# Mutations in a minibinder against a bacterial DUF4160 domain-containing protein

Target, a bacterial DUF4160 domain-containing protein: MPKIFEKDGFSFFFYMNEHEPVHVHVRKQGKLAKFEIVNGCAEPVFGKLSNADMAKAKELATENSELIVRKWFETFGLG

Starting binder, 70 residues: SEKLEKQEEIKRLERQLIENFKFLKRIEERGGEGISSREKRNMEAYIDRLAEEILRLIKEIERLEEEEEQ

The two are predicted to dock like this:
Amino acid sequence: MPKIFEKDGFSFFFYMNEHEPVHVHVRKQGKLAKFEIVNGCAEPVFGKLSNADMAKAKELATENSELIVRKWFETFGLG
Amino acid sequence: SEKLEKQEEIKRLERQLIENFKFLKRIEERGGEGISSREKRNMEAYIDRLAEEILRLIKEIERLEEEEEQ
Repeated sequence: MPKIFEKDGFSFFFYMNEHEPVHVHVRKQGKLAKFEIVNGCAEPVFGKLSNADMAKAKELATENSELIVRKWFETFGLG
Repeated sequence: SEKLEKQEEIKRLERQLIENFKFLKRIEERGGEGISSREKRNMEAYIDRLAEEILRLIKEIERLEEEEEQ
């Protein structure tokens, strides 16, 4: 499973070759969340992180959205 | 393959997780109207169990990938 980056105890990664919109999974301390990247912003799909951690994960994913999108296409390609 | 089967199981569990997560969010937007506190806790526990199983499967896939590199 491709790891994209880690910061502040958050691990951002992909785990599937999908035909879905660009998204990223996040794990921290045994908890999982998923964000969709829409127009350079991360929007939650689901999340079981604390409210504070969800807000931070959204911030980190949004700040790194260009990296996430680039890694997405590098990983899954133009099929 | 064993990895492919685990990946398909993750997809199935995630669909269930998202469905229940969205339902709970709609209830919360209405101030909790329509379910008891016990029912809400039960749904939250179910969602937690789904997320935990997904994470367990992810760890198993990572272990299999490490074994393939050895």

The site spans the target's strands and adjoining loops. Target Met1, Phe13, Tyr15, Leu32, Val45 and Phe46 offer nonpolar surface, interspersed with basic Lys3, Arg27, Lys31, Lys34 and Lys48. Binder helix 1 runs past target Tyr15 and Phe46, while helix 2 reaches from target Lys48 to Met1. All structures and binding effects described here are computed predictions rather than measurements.

Design 1. E62H replaces binder Glu62, which forms a salt bridge from helix 2 to target Arg27. The design ranks far lower than the start and cannot be placed reliably on the target. Leaving that arginine without an acidic partner is a likely cause.

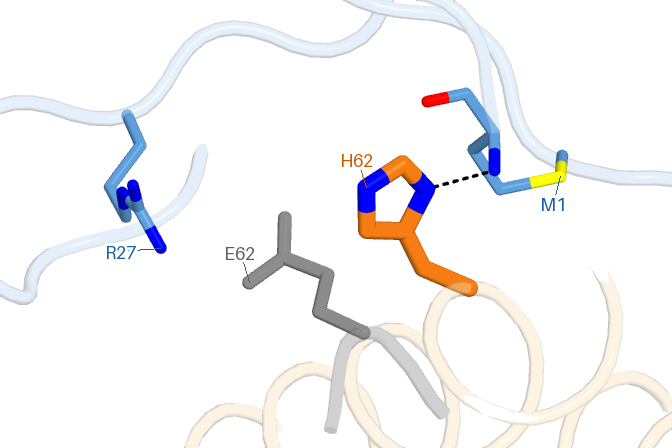
E62H near target Met1 and Arg27, with the old side chain gray, the new one orange and target residues blue. Here and below, any dashes link polar atoms that lie close in one sampled model; only those that persist from model to model count as bonds in the text.

Design 2. In L17M+A51Q+I58Y+I61V, binder Leu17 initially touches target Phe46, Ile58 touches target Met1 and Phe13, Ile61 touches target Met1, and Ala51 has no stable partner. The result ranks far lower. Binder Tyr58 adds target Tyr15 and Leu32, and Gln51 bonds to the latter's backbone, but binder Glu14 loses its hydrogen bond to target Tyr15. The added bulk may disturb neighboring contacts.

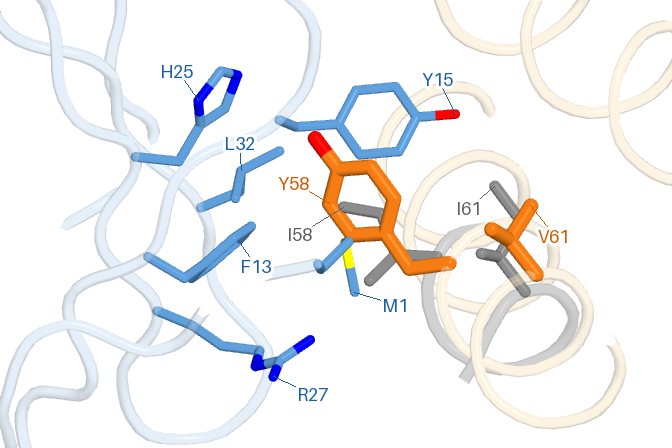
I58Y+I61V with target Met1, Phe13, Tyr15, His25, Arg27 and Leu32.

Design 3. I10M+E44Y+A51D+I58Q alters binder Ile10, on target Tyr15; Glu44, grazing target Lys48; the unengaged Ala51; and Ile58, on target Met1 and Phe13. It ranks far below the start. No dependable complex emerges, though polar groups at 51 and 58 may suit the nonpolar surface poorly.

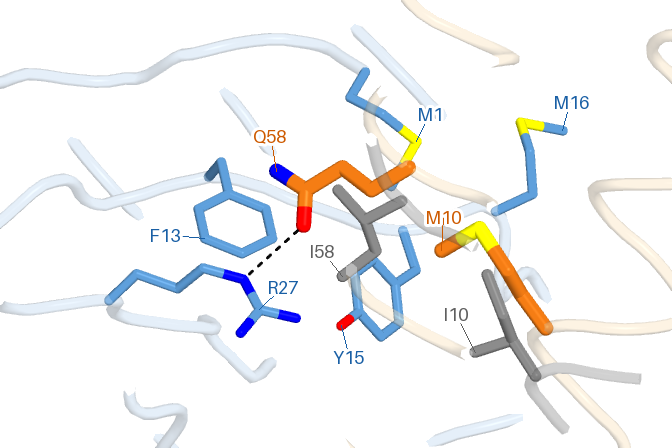
I58Q+I10M with target Met1, Phe13, Tyr15, Met16 and Arg27.

Design 4. I47Y changes a helix 2 isoleucine resting against target Lys48. The design ranks higher and becomes the best design so far. Binder Tyr47 keeps that packing and hydrogen-bonds to the backbone of target Gly47. This bond may contribute, although it does not persist in subsequent models.

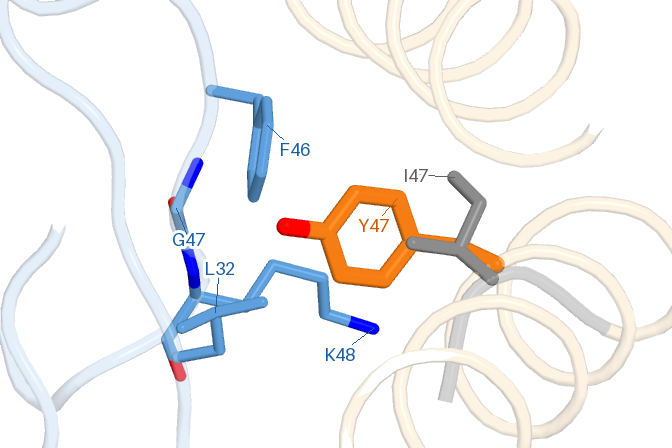
I47Y with target Leu32, Phe46, Gly47 and Lys48.

Design 5. I58V+I61V shortens two binder isoleucines on target Met1, the first now also touching target Phe13 and Leu32. The pair ranks higher and is kept. Both valines retain target Met1, Val58 meets target Phe13 and Tyr15, and binder Lys11 gains a hydrogen bond to the target Met16 backbone. Smaller side chains may let both helices settle better.

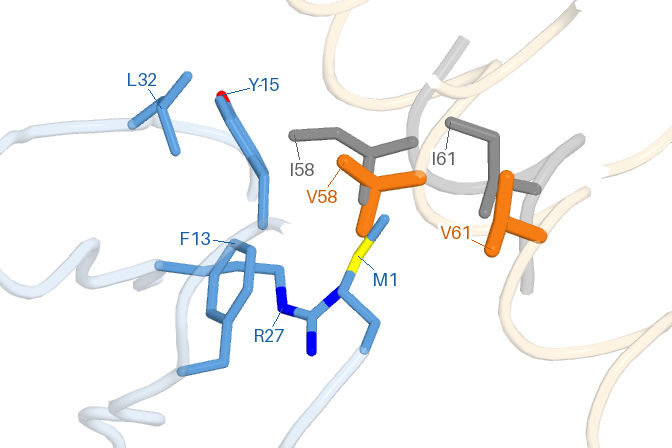
I58V+I61V with target Met1, Phe13, Tyr15, Arg27 and Leu32.

Design 6. I10K+Y47H+E62G+E65H replaces binder residues touching, respectively, target Tyr15, Lys48, Lys3 with Arg27, and Met1. This ranks far lower than the best design so far, with no reliable binding geometry. Removing two acids and adding a lysine probably fits the basic site badly, and glycine can destabilize a helix.

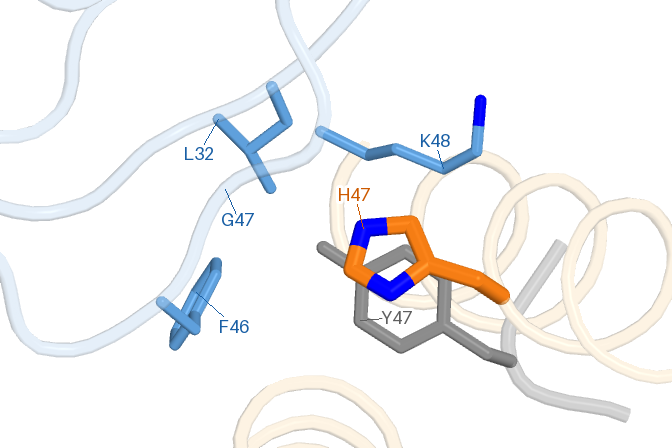
Y47H with target Leu32, Phe46, Gly47 and Lys48.

Design 7. F21V+I54V+E62Q+E65D changes binder Phe21, on target Val45 and Phe46; Ile54, on target Tyr15 and Leu32; and the glutamates engaging target Arg27 and Met1. The ranking falls sharply. Each valine covers less of the target, neutral Gln62 loses the salt bridge, and shorter Asp65 loses the backbone hydrogen bond. Any of these losses could matter.

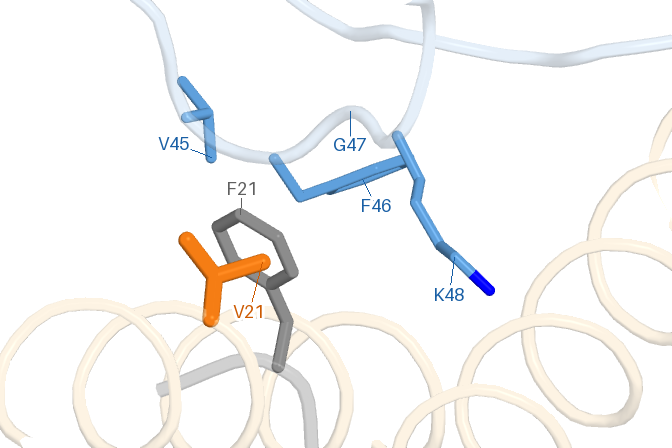
F21V with target Val45, Phe46, Gly47 and Lys48.

Design 8. E62H is now applied where binder Glu62 touches target Lys3 as well as pairing with Arg27. The design ranks lower. Binder His62 lies against target Met1 and Lys3, but this packing apparently does not repay the lost salt bridge.

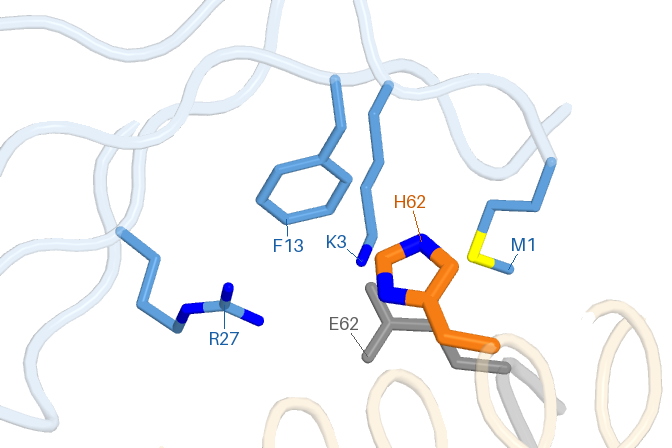
E62H with target Met1, Lys3, Phe13 and Arg27.

Design 9. I10M+F21Y+K59D+E62H combines that mutation with changes to binder Ile10, on target Tyr15; Phe21, on target Val45 and Phe46; and the unpaired Lys59. It ranks higher, and all four are carried forward. Binder Asp59 takes over the salt bridge to target Arg27, plausibly making His62 acceptable as it bonds to the target Met1 backbone. Binder Met10 adds target Met1, and Tyr21 reaches target Gly47, so no single mutation can take the credit.

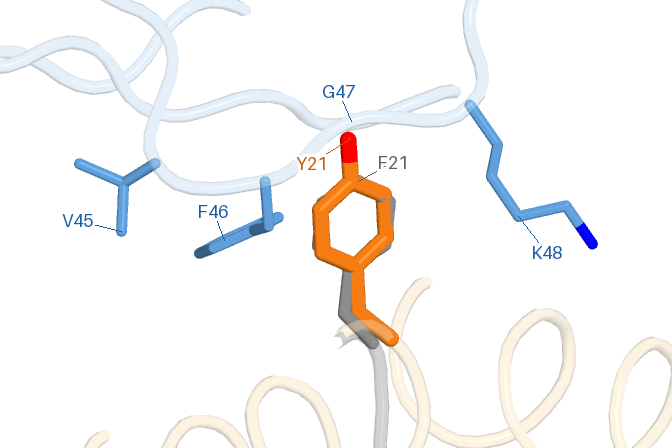
F21Y with target Val45, Phe46, Gly47 and Lys48.

Design 10. Q7N+E44D+E52A shortens binder Gln7, on target Met16; Glu44, grazing target Lys48; and Glu52, which has no lasting contact. The combination ranks far lower. Binder Asp44 pairs with target Lys48, but the binder shifts, Asn7 is unengaged, and Met10 leaves target Met1 and Tyr15. The new salt bridge may favor a poorer overall alignment.

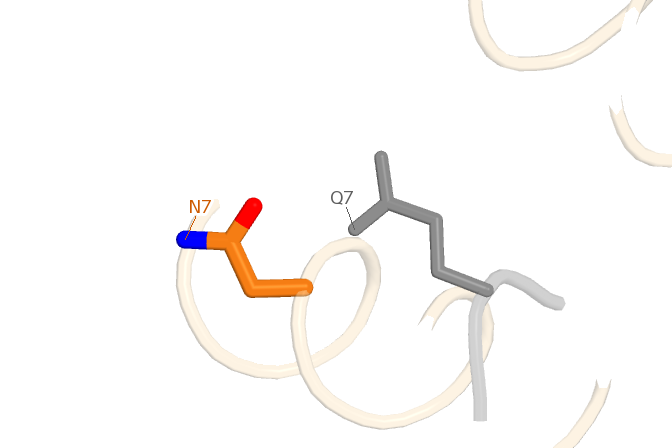
Q7N, with the previous binder superimposed on the new pose.

Design 11. L55E replaces the binder leucine nestled among target Arg27, Gly30, Lys31 and Leu32. A lower rank follows. Glu55 hydrogen-bonds to the target Leu32 backbone, but binder Ile54 loses its packing on that residue. Despite the nearby positive charges, this spot seems to prefer a nonpolar side chain.

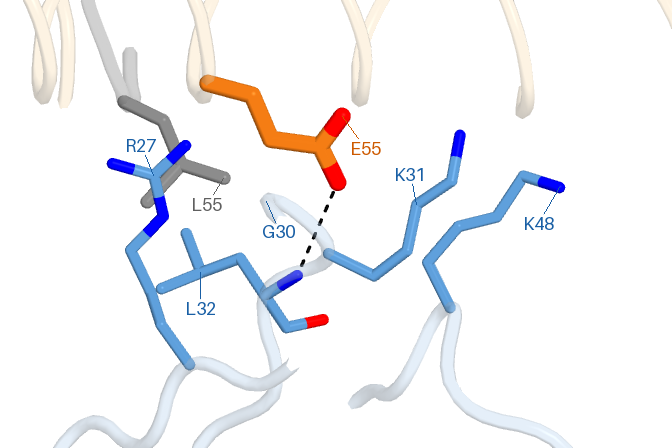
L55E with target Arg27, Gly30, Lys31, Leu32 and Lys48.

Design 12. L17F+I18L+Y47N+L55Y changes the same leucine, along with binder Leu17 and Ile18, both on target Phe46, and Tyr47, on target Lys48. It ranks far lower, and its placement is uncertain. The new rings might crowd the interface, but no contacts are available to confirm this.

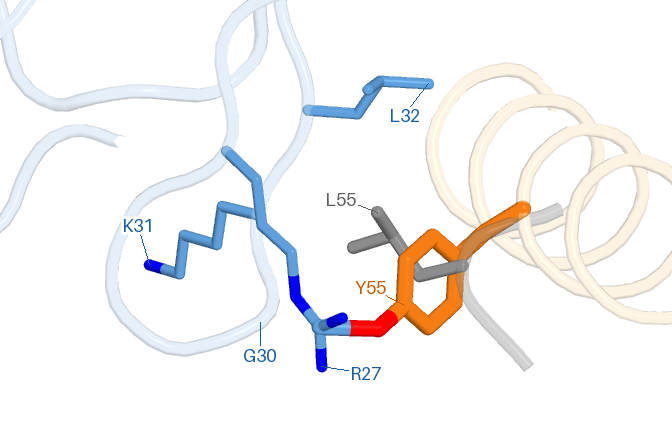
L55Y with target Arg27, Gly30, Lys31 and Leu32.

Design 13. Q7N+E29A+Y47I alters binder Gln7, on target Met16; Glu29, without a stable partner; and Tyr47, on target Lys48. Ranking higher, it becomes the best design so far. Here Asn7 hydrogen-bonds to the target Met16 backbone, and binder Ile18 regains target Val45, both possible contributors. Restored Ile47 still touches target Lys48, so tyrosine appears dispensable.

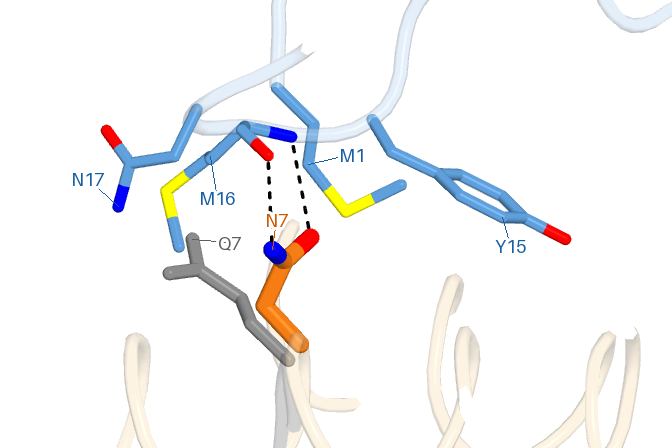
Q7N with target Met1, Tyr15, Met16 and Asn17.

Design 14. L4M+N7T+D48E+E66M replaces binder Asn7, bonded to target Met16; Asp48, paired with target Lys48; and the marginally engaged Leu4 and Glu66. The design ranks far lower. Thr7 loses the backbone bond, and Glu48 moves its salt bridge to target Lys31. Side-chain shape and reach may matter at both positions.

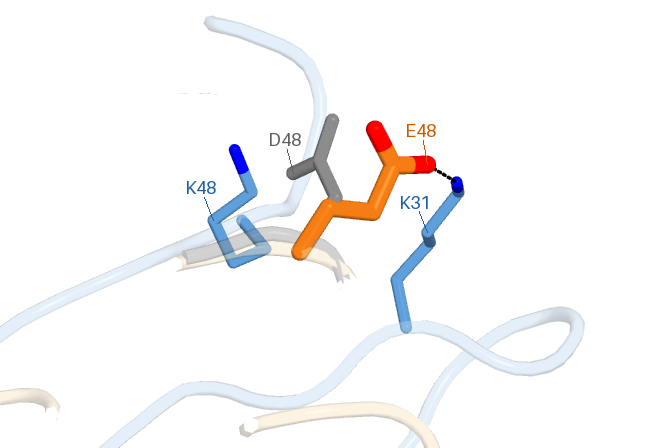
D48E with target Lys31 and Lys48.

Design 15. K22R exchanges a helix 1 lysine that makes no consistent target contact. The rank is essentially unchanged, and the mutation is not kept. Binder Arg22 only brushes target Val45, consistent with a peripheral position.

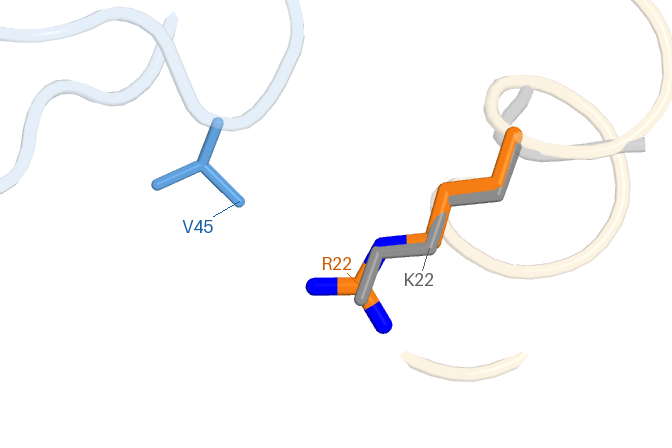
K22R with target Val45.

Design 16. E65R reverses the charge of binder Glu65, which hydrogen-bonds to the target Met1 backbone. This single mutation ranks far lower. Arg65 touches that methionine without the bond, and binder Lys11 loses its bonds to target Met16 and Asn17. An acceptor at the target's amino terminus probably helps position the whole binder.

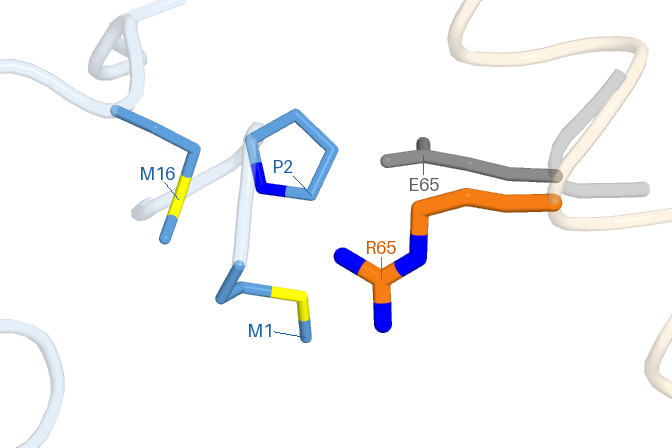
E65R with target Met1, Pro2 and Met16.

Design 17. N7F+K11S+D48E replaces binder Asn7 and Lys11, which together hold the backbone of target Met16 and Asn17, and Asp48, the partner of target Lys48. The result ranks far lower. Phe7 packs without hydrogen bonding, Ser11 hardly reaches the loop, and Glu48 again turns to target Lys31. Losing the loop bonds is a plausible cause.

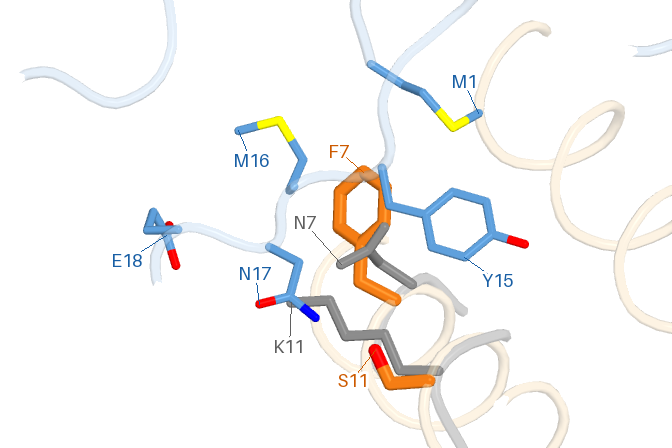
N7F+K11S with target Met1, Tyr15, Met16, Asn17 and Glu18.

Design 18. E66D shortens a binder glutamate that skims target Lys3. It ranks about level with the best design so far and is not adopted. Asp66 has no regular contact, suggesting that the original one contributes little.

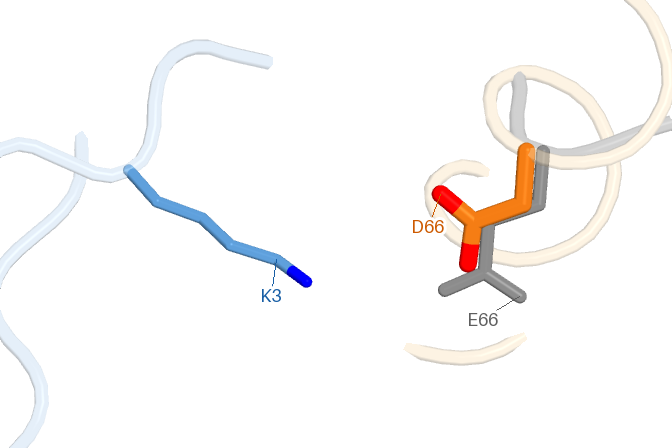
E66D with target Lys3.

Design 19. L4A+I18L+A51L+I54Y changes binder Leu4, grazing target Met16 and Asn17; Ile18, on target Val45 and Phe46; and Ala51 and Ile54, both by target Leu32. It ranks far lower and yields no trustworthy complex. Crowding at 51 and 54 is possible, but the cause is unresolved.

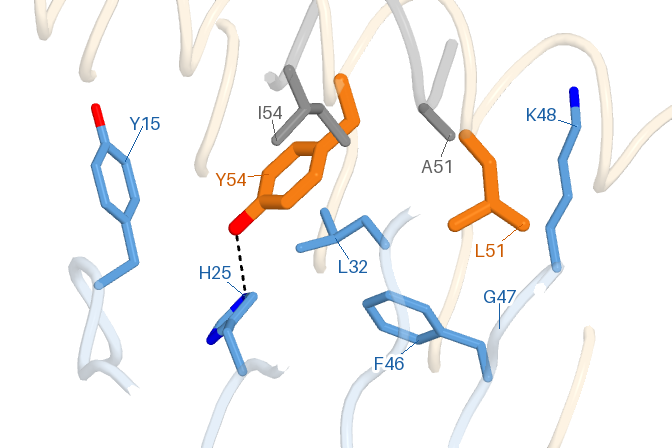
I54Y+A51L with target Tyr15, His25, Leu32, Phe46, Gly47 and Lys48.

Design 13 is the best overall, ranking far higher than the start with a confidently predicted interface. It carries Q7N+I10M+F21Y+E29A+I58V+K59D+I61V+E62H.

Final binder: SEKLEKNEEMKRLERQLIENYKFLKRIEARGGEGISSREKRNMEAYIDRLAEEILRLVDEVHRLEEEEEQ

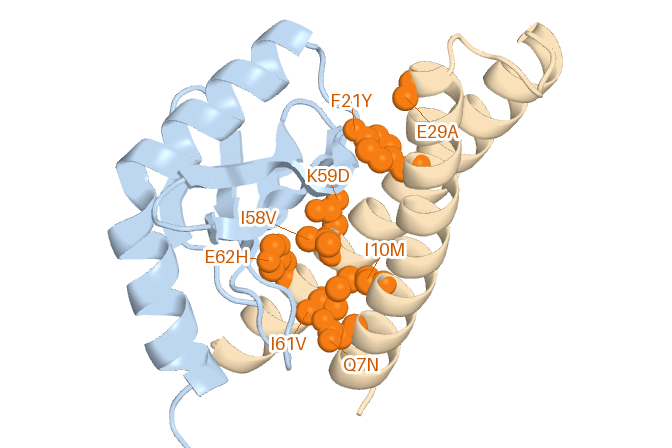
The final complex, with the target pale blue, the binder pale orange and side chains that differ from the start as orange spheres.

On binder helix 1, the predictions favor Asn7 and Lys11 as hydrogen-bond partners for the backbone of target Met16 and Asn17. Binder Met10 covers target Met1 and Tyr15, while binder Leu17, Ile18 and an aromatic residue at 21 surround target Phe46. Binder Glu14 links target Tyr15, His25 and Lys34, although no mutation tests it.

On helix 2, they favor modest nonpolar side chains: Ile54 and Leu55 on target Leu32, and valines at 58 and 61 on target Met1. Acids complete the interface, with Asp48 for target Lys48, Glu65 for the target Met1 backbone, and either Asp59 or Glu62 for target Arg27. Binder position 47 accepts isoleucine or tyrosine, and 22 and 66 tolerate conservative changes.

The predictions disfavor leaving target Arg27 unpaired, or placing glutamate at binder position 55 or arginine at 65. Extra bulk at 51, 54, 55 or 58 and a longer acid at 48 also accompany lower ranks, though that evidence comes only from combined mutations.